Nanobody mutations against a DUF211 domain-containing protein

An arginine on one of the target's strands stood out in the modelled site, where it met acidic, hydrophobic and basic side chains of the binder. The target was a DUF211 domain-containing protein from Thermofilaceae, and the binder was a nanobody (VHH). Nothing here was measured experimentally; both structures and binding effects were computed predictions.

Target sequence: MSARITRLLIDALKPRDVSVVEIARTLINLDSVARVEINVAEVDVKTETLKISLEGSHLDIREIEAALEKYATVIRSIDFVAAEK

Starting nanobody, numbered sequentially rather than by an antibody scheme: EVKLVESGGGLVQPGGSLRLSCAASGSISSFKLSGWYRQTPGKQRDLVADIASGGLIKYGDSVKGRFTISRDNTKNTVYLQMNSLKPEDTAVYYCYGLDGDYINYWGQGTQVTVSS

This is the structural model for those sequences.
Amino acid sequence: MSARITRLLIDALKPRDVSVVEIARTLINLDSVARVEINVAEVDVKTETLKISLEGSHLDIREIEAALEKYATVIRSIDFVAAEK
Amino acid sequence: EVKLVESGGGLVQPGGSLRLSCAASGSISSFKLSGWYRQTPGKQRDLVADIASGGLIKYGDSVKGRFTISRDNTKNTVYLQMNSLKPEDTAVYYCYGLDGDYINYWGQGTQVTVSS
Repeated sequence: MSARITRLLIDALKPRDVSVVEIARTLINLDSVARVEINVAEVDVKTETLKISLEGSHLDIREIEAALEKYATVIRSIDFVAAEK
Repeated sequence: EVKLVESGGGLVQPGGSLRLSCAASGSISSFKLSGWYRQTPGKQRDLVADIASGGLIKYGDSVKGRFTISRDNTKNTVYLQMNSLKPEDTAVYYCYGLDGDYINYWGQGTQVTVSS
């Protein structure tokens, strides 16, 4: 009955001193997340831009936001969304 | 409904400076991001700079080191200080905001022209 979000592509900005590997580990440990891919798109002195691809069965943008906030990482846009019954 | 109004555009010589302001009719602190894009005729809008509610800043590659974005939450205003201006910086500059639901808000734009 309810639609499920199964794929997301997110543009995010992180502080330079935060590990992209740690972000990936935290995201994959979310119950709703089955796969994480992170590409570092731009690197600056203080920040890095990430393209985060997420796959799962019931992805929850608020859960993903909360996980990223632990690393002072902000979602700048949601670039792709897929939903399934 | 939040409205965004830009000011501070105009004509300036190469090497000059301008400061753009963007006043929000609602609380700017409710935006996840706010900042500036610019557009030249026949091209898409390009990021100039944005600043997150937590203070993280992203600049477009062509403006790094020359432009500075800042935010004053008490005045509901986002600023863009533009130094060392070049003819290539000529564009319409749009204020931009992204709310907690990922809805984009745009100002009407202000013209910046860099010409001798």

At the start, target R76 formed a salt bridge with binder D50 and lay against binder L33 and K58. That lysine also paired with target E42, touched L13 and hydrogen-bonded to T49. Elsewhere in CDR2, A52 rested on target V74, and L56 covered target L13, K14 and P15. Framework K64 paired with target D44. In CDR3, the G100 backbone and the D101 carboxylate held target R62, while Y102 hydrogen-bonded to target E65 and lay across E65, I75 and I78. A script chose the mutations, making each mutant from the current lead.

The K32R, I57Y mutant was less likely to bind than the starting design, by the model. Binder K32 in CDR1 had only grazed the target. Arginine formed a salt bridge with target E65 but also came close to target R62, so repulsion may have offset the new pairing. In CDR2, tyrosine 57 remained as peripheral as the isoleucine had been. Neither mutation was kept.

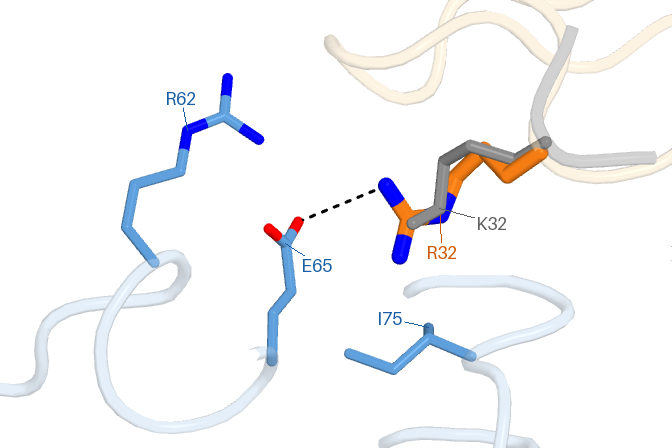
Binder K32R beside target R62, E65 and I75, with the old side chain gray, the new one orange and target residues blue. These views use one predicted model apiece and draw its polar contacts as dashes; the discussion ignores those that don't recur across predictions.

D50E with G54N made the nanobody more likely to bind in the model. Glutamate kept the salt bridge to target R76, with one more methylene of reach. Binder G54 had made no lasting contact, whereas asparagine hydrogen-bonded to the backbone of target A72, in a loop. Binder K58 traded its hydrogen bond to target T49 for packing, and two like-charge approaches disappeared: binder K58 to target R76, and binder D61 to target E42. The added bond and the easier electrostatics could both have helped, though neither CDR2 mutation was tested alone. This mutant became the current lead.

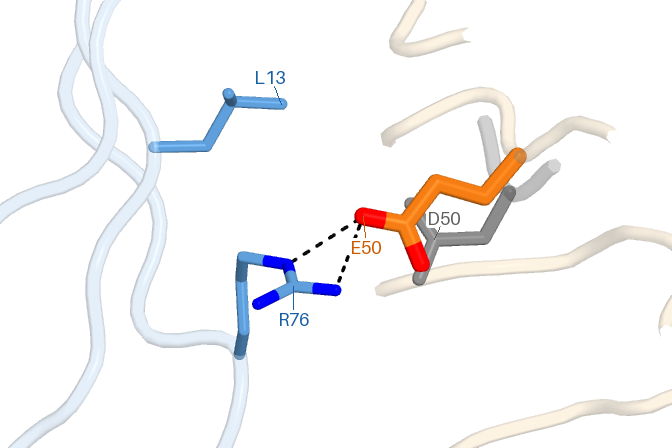
Binder D50E with target L13 and R76.

Combining L56G, I57L, L98M and Y102H left the design much less likely to bind, by the model. Glycine removed the leucine that had covered target L13, K14 and P15, and position 57 stayed marginal. In CDR3, L98 had leaned on target R76, which methionine only brushed. Histidine 102 kept the hydrogen bond to target E65 but lost the tyrosine's contacts with I61 and I78. Among other shifts, binder A52 left target V74 and binder K58 left target L13. Lost hydrophobic packing in both loops was a plausible cause, and the lead stood.

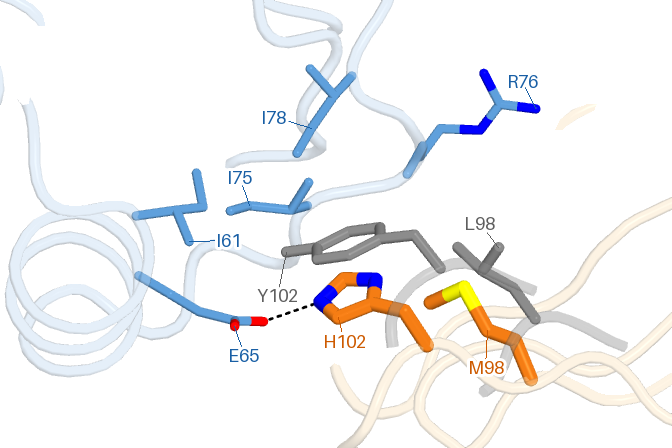
Binder Y102H and L98M with target I61, E65, I75, R76 and I78.

The mutant carrying S34T, S53R, Y96Q and N104K was predicted to be more likely to bind. None of these binder positions, spread over the three CDRs, touched the target consistently before or after. The only interface difference was that binder Y102 no longer reached target I61, so the contacts did not explain the gain. An effect on loop shape or overall charge was possible. All four mutations passed into the current lead, joining E50 and N54.

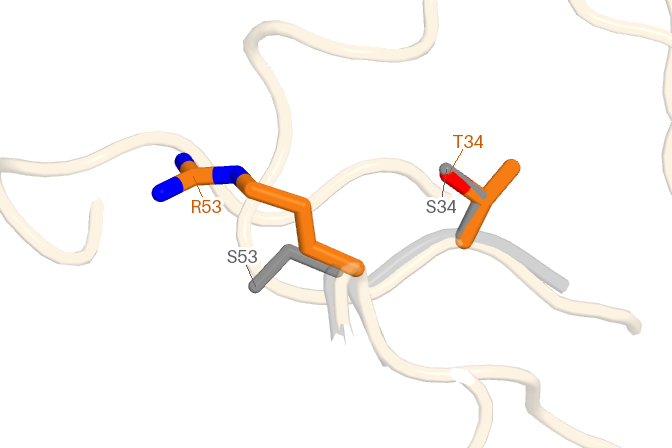
Binder S34T and S53R, with no target residue near enough to draw.

With E50R and Y102D, predicted binding became much less likely. The model found no reliable placement for this mutant, so only the old contacts could be read. Binder E50 had paired with target R76, and Y102 had bonded to target E65 while covering I75 and I78. In that arrangement the mutations would have set arginine against arginine and aspartate beside glutamate, probably turning two attractions into repulsions. Both were discarded.

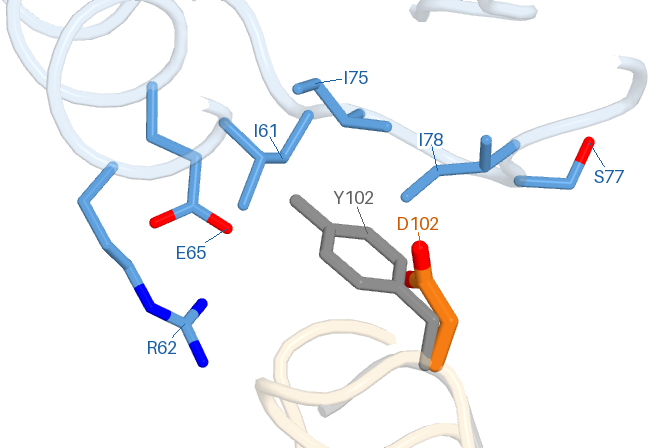
Binder Y102D laid onto the earlier design's pose, with target I61, R62, E65, I75, S77 and I78.

A52P, I57D, G100D and Y102F together gave a design that the model found far less likely to bind. Proline still sat on target V74, aspartate 100 preserved the backbone hydrogen bond to target R62, and aspartate 57 gained a salt bridge to target K46. Phenylalanine, lacking the hydroxyl, lost target E65 and lay against I61, I75 and I78. Binder L56 also slipped off target L13, and binder K58 off target R76. The new salt bridge apparently could not repay these losses, and the lead was unchanged.

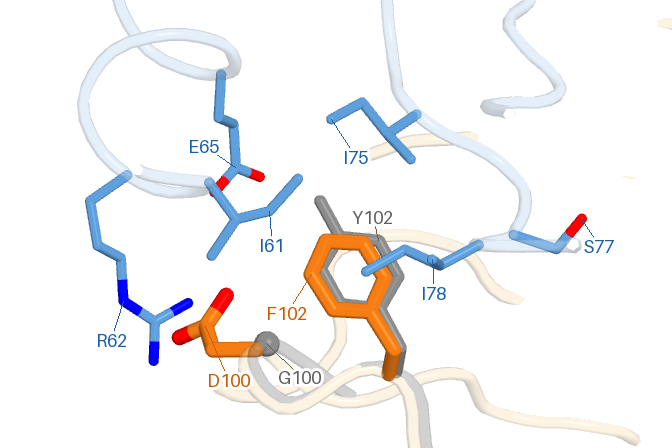
Binder Y102F and G100D with target I61, R62, E65, I75, S77 and I78.

The T34S, A52P, L56I, Y102F mutant was also much less likely to bind by prediction. Position 34 remained out of contact, and proline again kept target V74. Isoleucine 56, branched closer to the backbone than leucine, retained target P15 and T47 but lost L13 and K14. Phenylalanine gave up target E65, binder N54 lost its bond to target A72, and binder K58 came away from target T49 and R76. The losses were too widespread to assign to one mutation, and none of the four was retained.

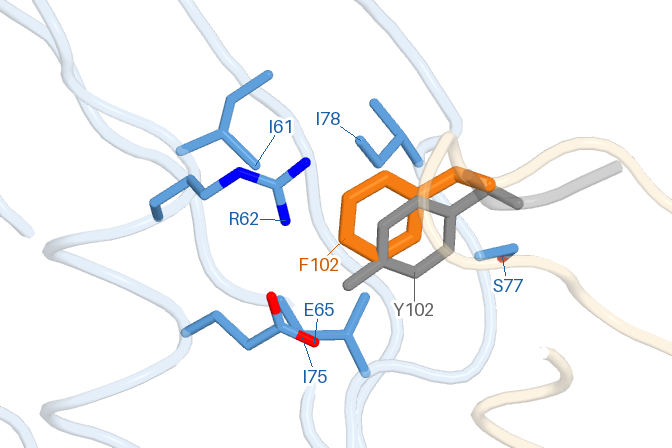
Binder Y102F with target I61, R62, E65, I75, S77 and I78.

Pairing N54V with G100S made binding less likely in the model. Serine kept the hydrogen bond to target R62, which used the binder's backbone and did not require glycine. Valine had no side-chain amide to offer the backbone of target A72 and merely skimmed that residue. The missing bond seemed the likelier cause, and the lead stayed in place.

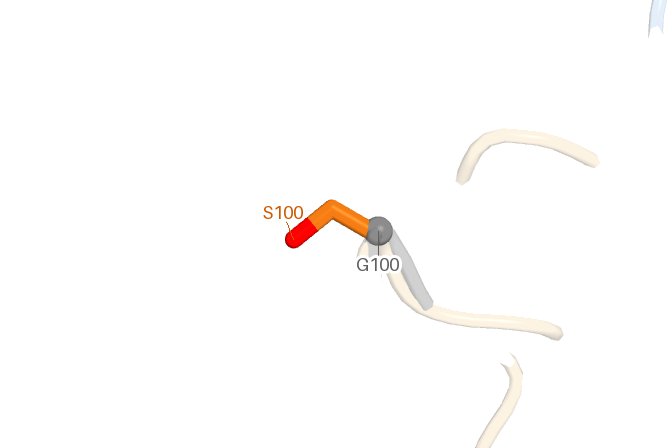
Binder G100S, with no target residue close enough to be shown.

For L33Y with Y102F, the prediction was a nanobody less likely to bind. Binder L33 had touched only target R76, while tyrosine spread over L13, V74, I75 and R76 and hydrogen-bonded to the V74 backbone. Phenylalanine 102 kept target I75 and I78 but lost E65, and binder K58 left target T49. The drop was milder than in the earlier Y102F mutants, so Y33 may have compensated in part, but this was not isolated. The pair was set aside.

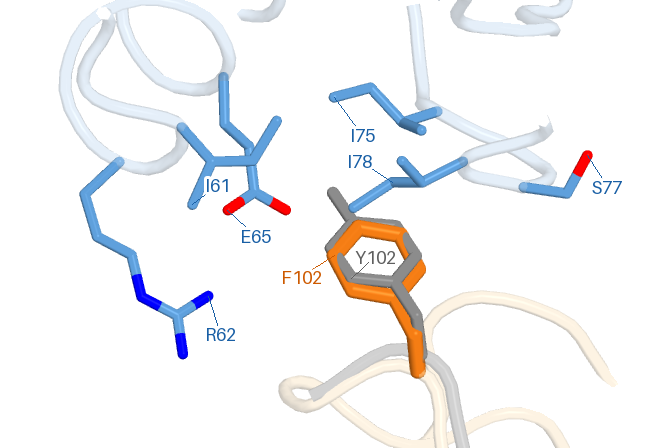
Binder Y102F among target I61, R62, E65, I75, S77 and I78.

I28F, T34S, E50D and N54V produced a mutant much less likely to bind, by the model. Neither CDR1 position, 28 or 34, engaged the target before or after. The shorter aspartate still paired with target R76, although binder L98 no longer lay against that arginine, and valine lost the bond to target A72. The outcome fitted a preference for E50 and N54 together, without excluding indirect effects from CDR1. The lead was kept.

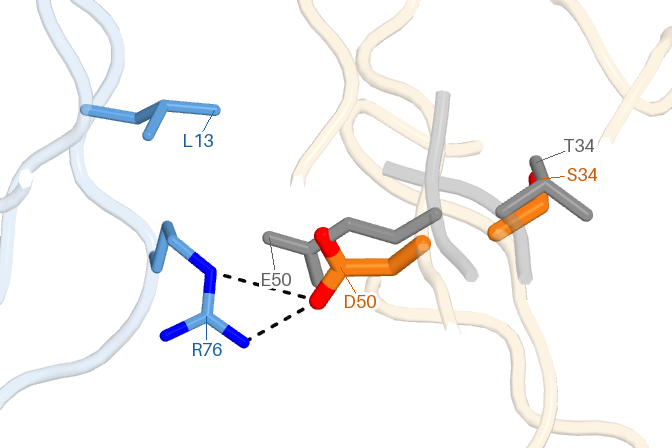
Binder E50D and T34S with target L13 and R76.

After K32Y and L98I, the modelled nanobody was far less likely to bind. Tyrosine settled onto target V74 and I75, which the lysine had hardly reached. Isoleucine 98, however, made only glancing contact with target R76, and binder K58 lost its packing there too. An arginine offers a hydrocarbon stem and a flat face as well as a charge, and uncovering these may have cost more than the tyrosine supplied. Neither mutation went forward.

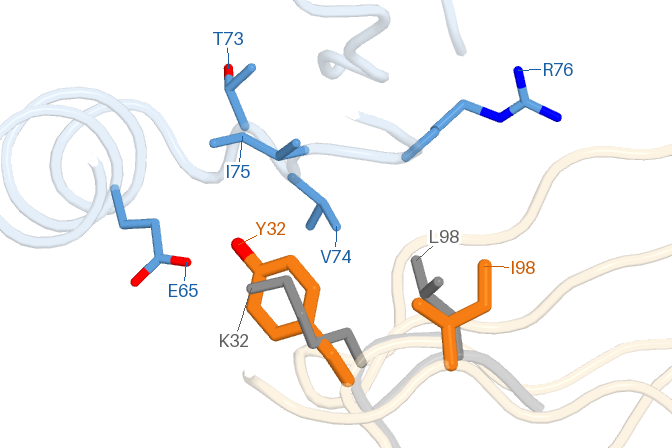
Binder K32Y and L98I with target E65, T73, V74, I75 and R76.

The combination L56A, K58Y, L98M and D101V was computed to be much less likely to bind. No trustworthy complex emerged. The mutations removed the charges that had paired binder K58 with target E42 and binder D101 with target R62. They also shortened the leucine over target L13, K14, P15 and T47 and replaced the one beside target R76. Any of these could have contributed, and the mutant was dropped.

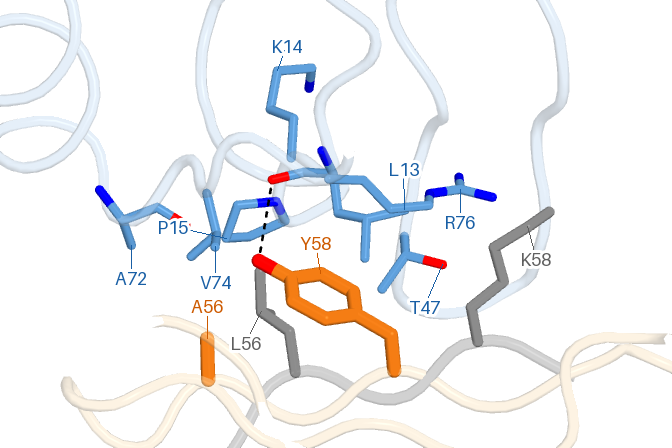
Binder K58Y and L56A with target L13, K14, P15, T47, A72, V74 and R76.

N54K and K58D made predicted binding far less likely. Lysine 54 exchanged the hydrogen bond to target A72 for a faint touch on target E69. Aspartate 58 gained a salt bridge to target R76 and a hydrogen bond to T47, but it lost the pairing with target E42 and sat near the negative D44. Position 58 therefore seemed better matched to the target's acidic residues than to its arginine, although N54K could have shared the blame. The lead held.

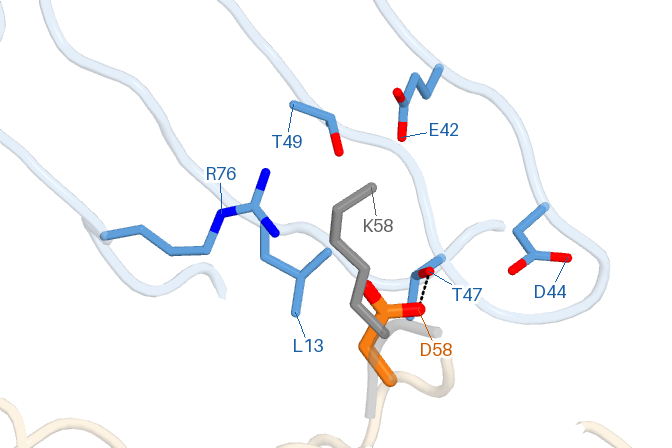
Binder K58D with target L13, E42, D44, T47, T49 and R76.

The N54V, Y102F double mutant came out much less likely to bind in the model. Valine lost target A72, and phenylalanine lost target E65 while lying against I61, I75 and I78. No other contacts changed, which suggested that these side-chain hydrogen bonds mattered and that nonpolar residues of similar size could not stand in for them. The lead retained N54 and Y102.

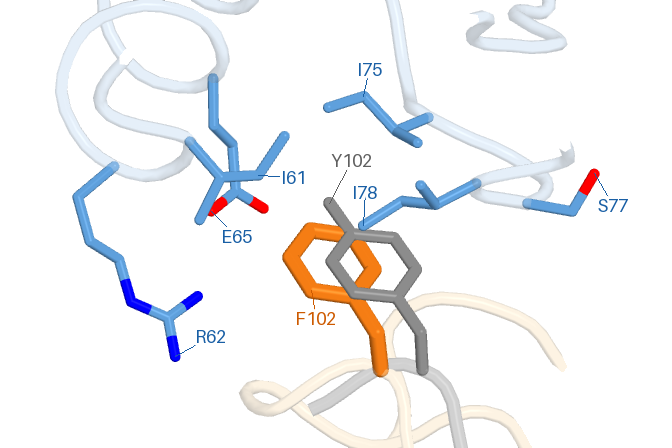
Binder Y102F beside target I61, R62, E65, I75, S77 and I78.

With L33E, K58R, Y59Q and Y102F, the design was far less likely to bind, by the model. Glutamate 33 added a salt bridge to target R76. Arginine 58 paired with target D11 as well as E42, but brought its charge close to R76. Glutamine 59 gave up a light touch on target D44, and phenylalanine again lost target E65. The extra salt bridges were perhaps outweighed by repulsion and the missing hydroxyl, and the mutant was not adopted.

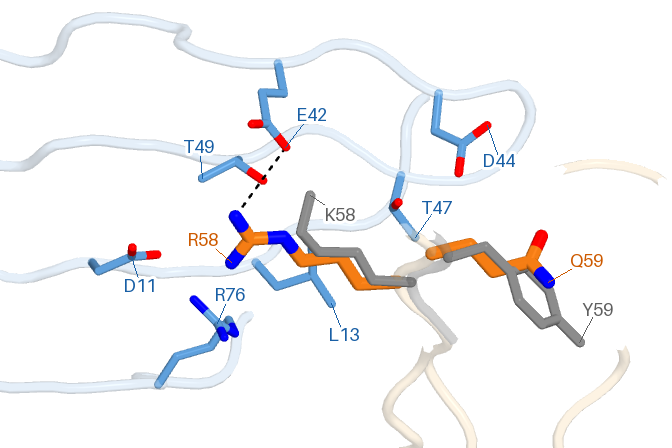
Binder K58R and Y59Q with target D11, L13, E42, D44, T47, T49 and R76.

E50Y, N54W, L98I and Y102H yielded a nanobody predicted to be much less likely to bind. Its position on the target was too uncertain to assign contacts. Bulky aromatics had replaced both the acid that paired with target R76 and the amide that bonded to target A72, while two CDR3 packing residues also changed. Disturbing so many anchors at once probably accounted for the result, and the lead remained.

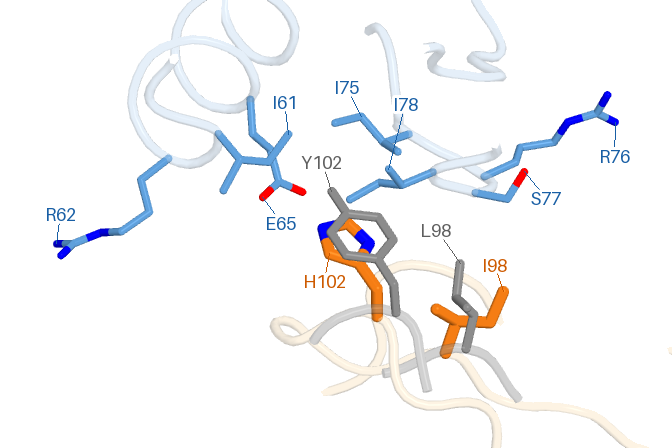
Binder Y102H and L98I with target I61, R62, E65, I75, R76, S77 and I78.

The L56I, G100S, Y102F, K104T mutant was far less likely to bind in the calculation. Serine preserved the backbone bond to target R62, and position 104 stayed clear of the interface. Isoleucine held target L13 and P15 but lost K14 and T47, and phenylalanine exchanged target E65 for I61. Binder L33 picked up target V74, apparently too little to compensate. These mutations were not kept.

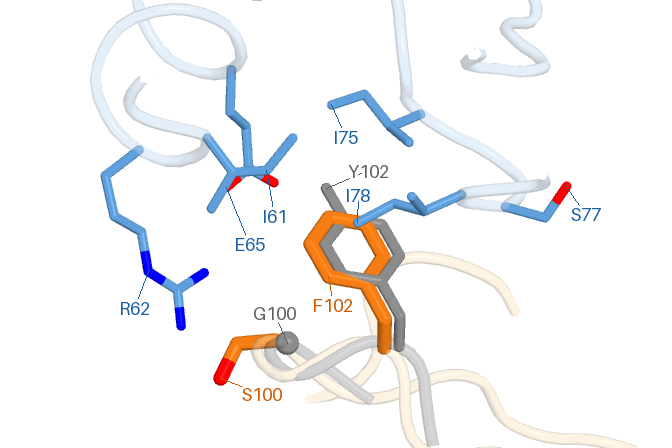
Binder Y102F and G100S with target I61, R62, E65, I75, S77 and I78.

The best design overall carried S34T, D50E, S53R, G54N, Y96Q and N104K. By the model it was much more likely to bind than the starting nanobody, and its interface was predicted with moderate confidence.

Final sequence: EVKLVESGGGLVQPGGSLRLSCAASGSISSFKLTGWYRQTPGKQRDLVAEIARNGLIKYGDSVKGRFTISRDNTKNTVYLQMNSLKPEDTAVYYCQGLDGDYIKYWGQGTQVTVSS

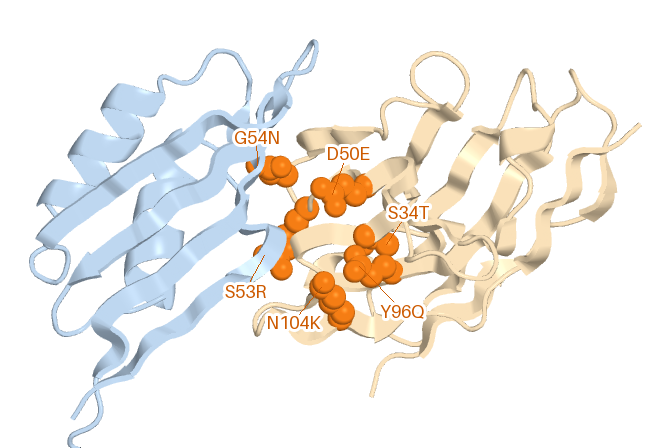
The whole final complex, with the target pale blue, the binder pale orange and side chains that differ from the start as orange spheres.

The predictions favored a binder that surrounded target R76 with an acid at position 50, glutamate in the best design, and with packing from L33, L98 and K58, the lysine also pairing with target E42. They favored asparagine at 54 for the backbone of target A72, leucine at 56 over target L13, K14, P15 and T47, and tyrosine at 102, with its ring on target I75 and I78 and its hydroxyl at E65. Every lead also kept binder A52 on target V74, binder K64 paired with target D44, and binder G100 and D101 at target R62. Binder T34, R53, Q96 and K104 were favored as a group, for reasons the contacts did not reveal.

Because mutations always came in combination, each preference was an inference. The predictions argued against removing the hydroxyl or ring at binder position 102, replacing the amide at 54, shrinking or reshaping the leucines at 56 and 98, and reversing the charges at 50 and 58. New salt bridges or aromatic contacts did not improve predicted binding when existing anchors were lost alongside them.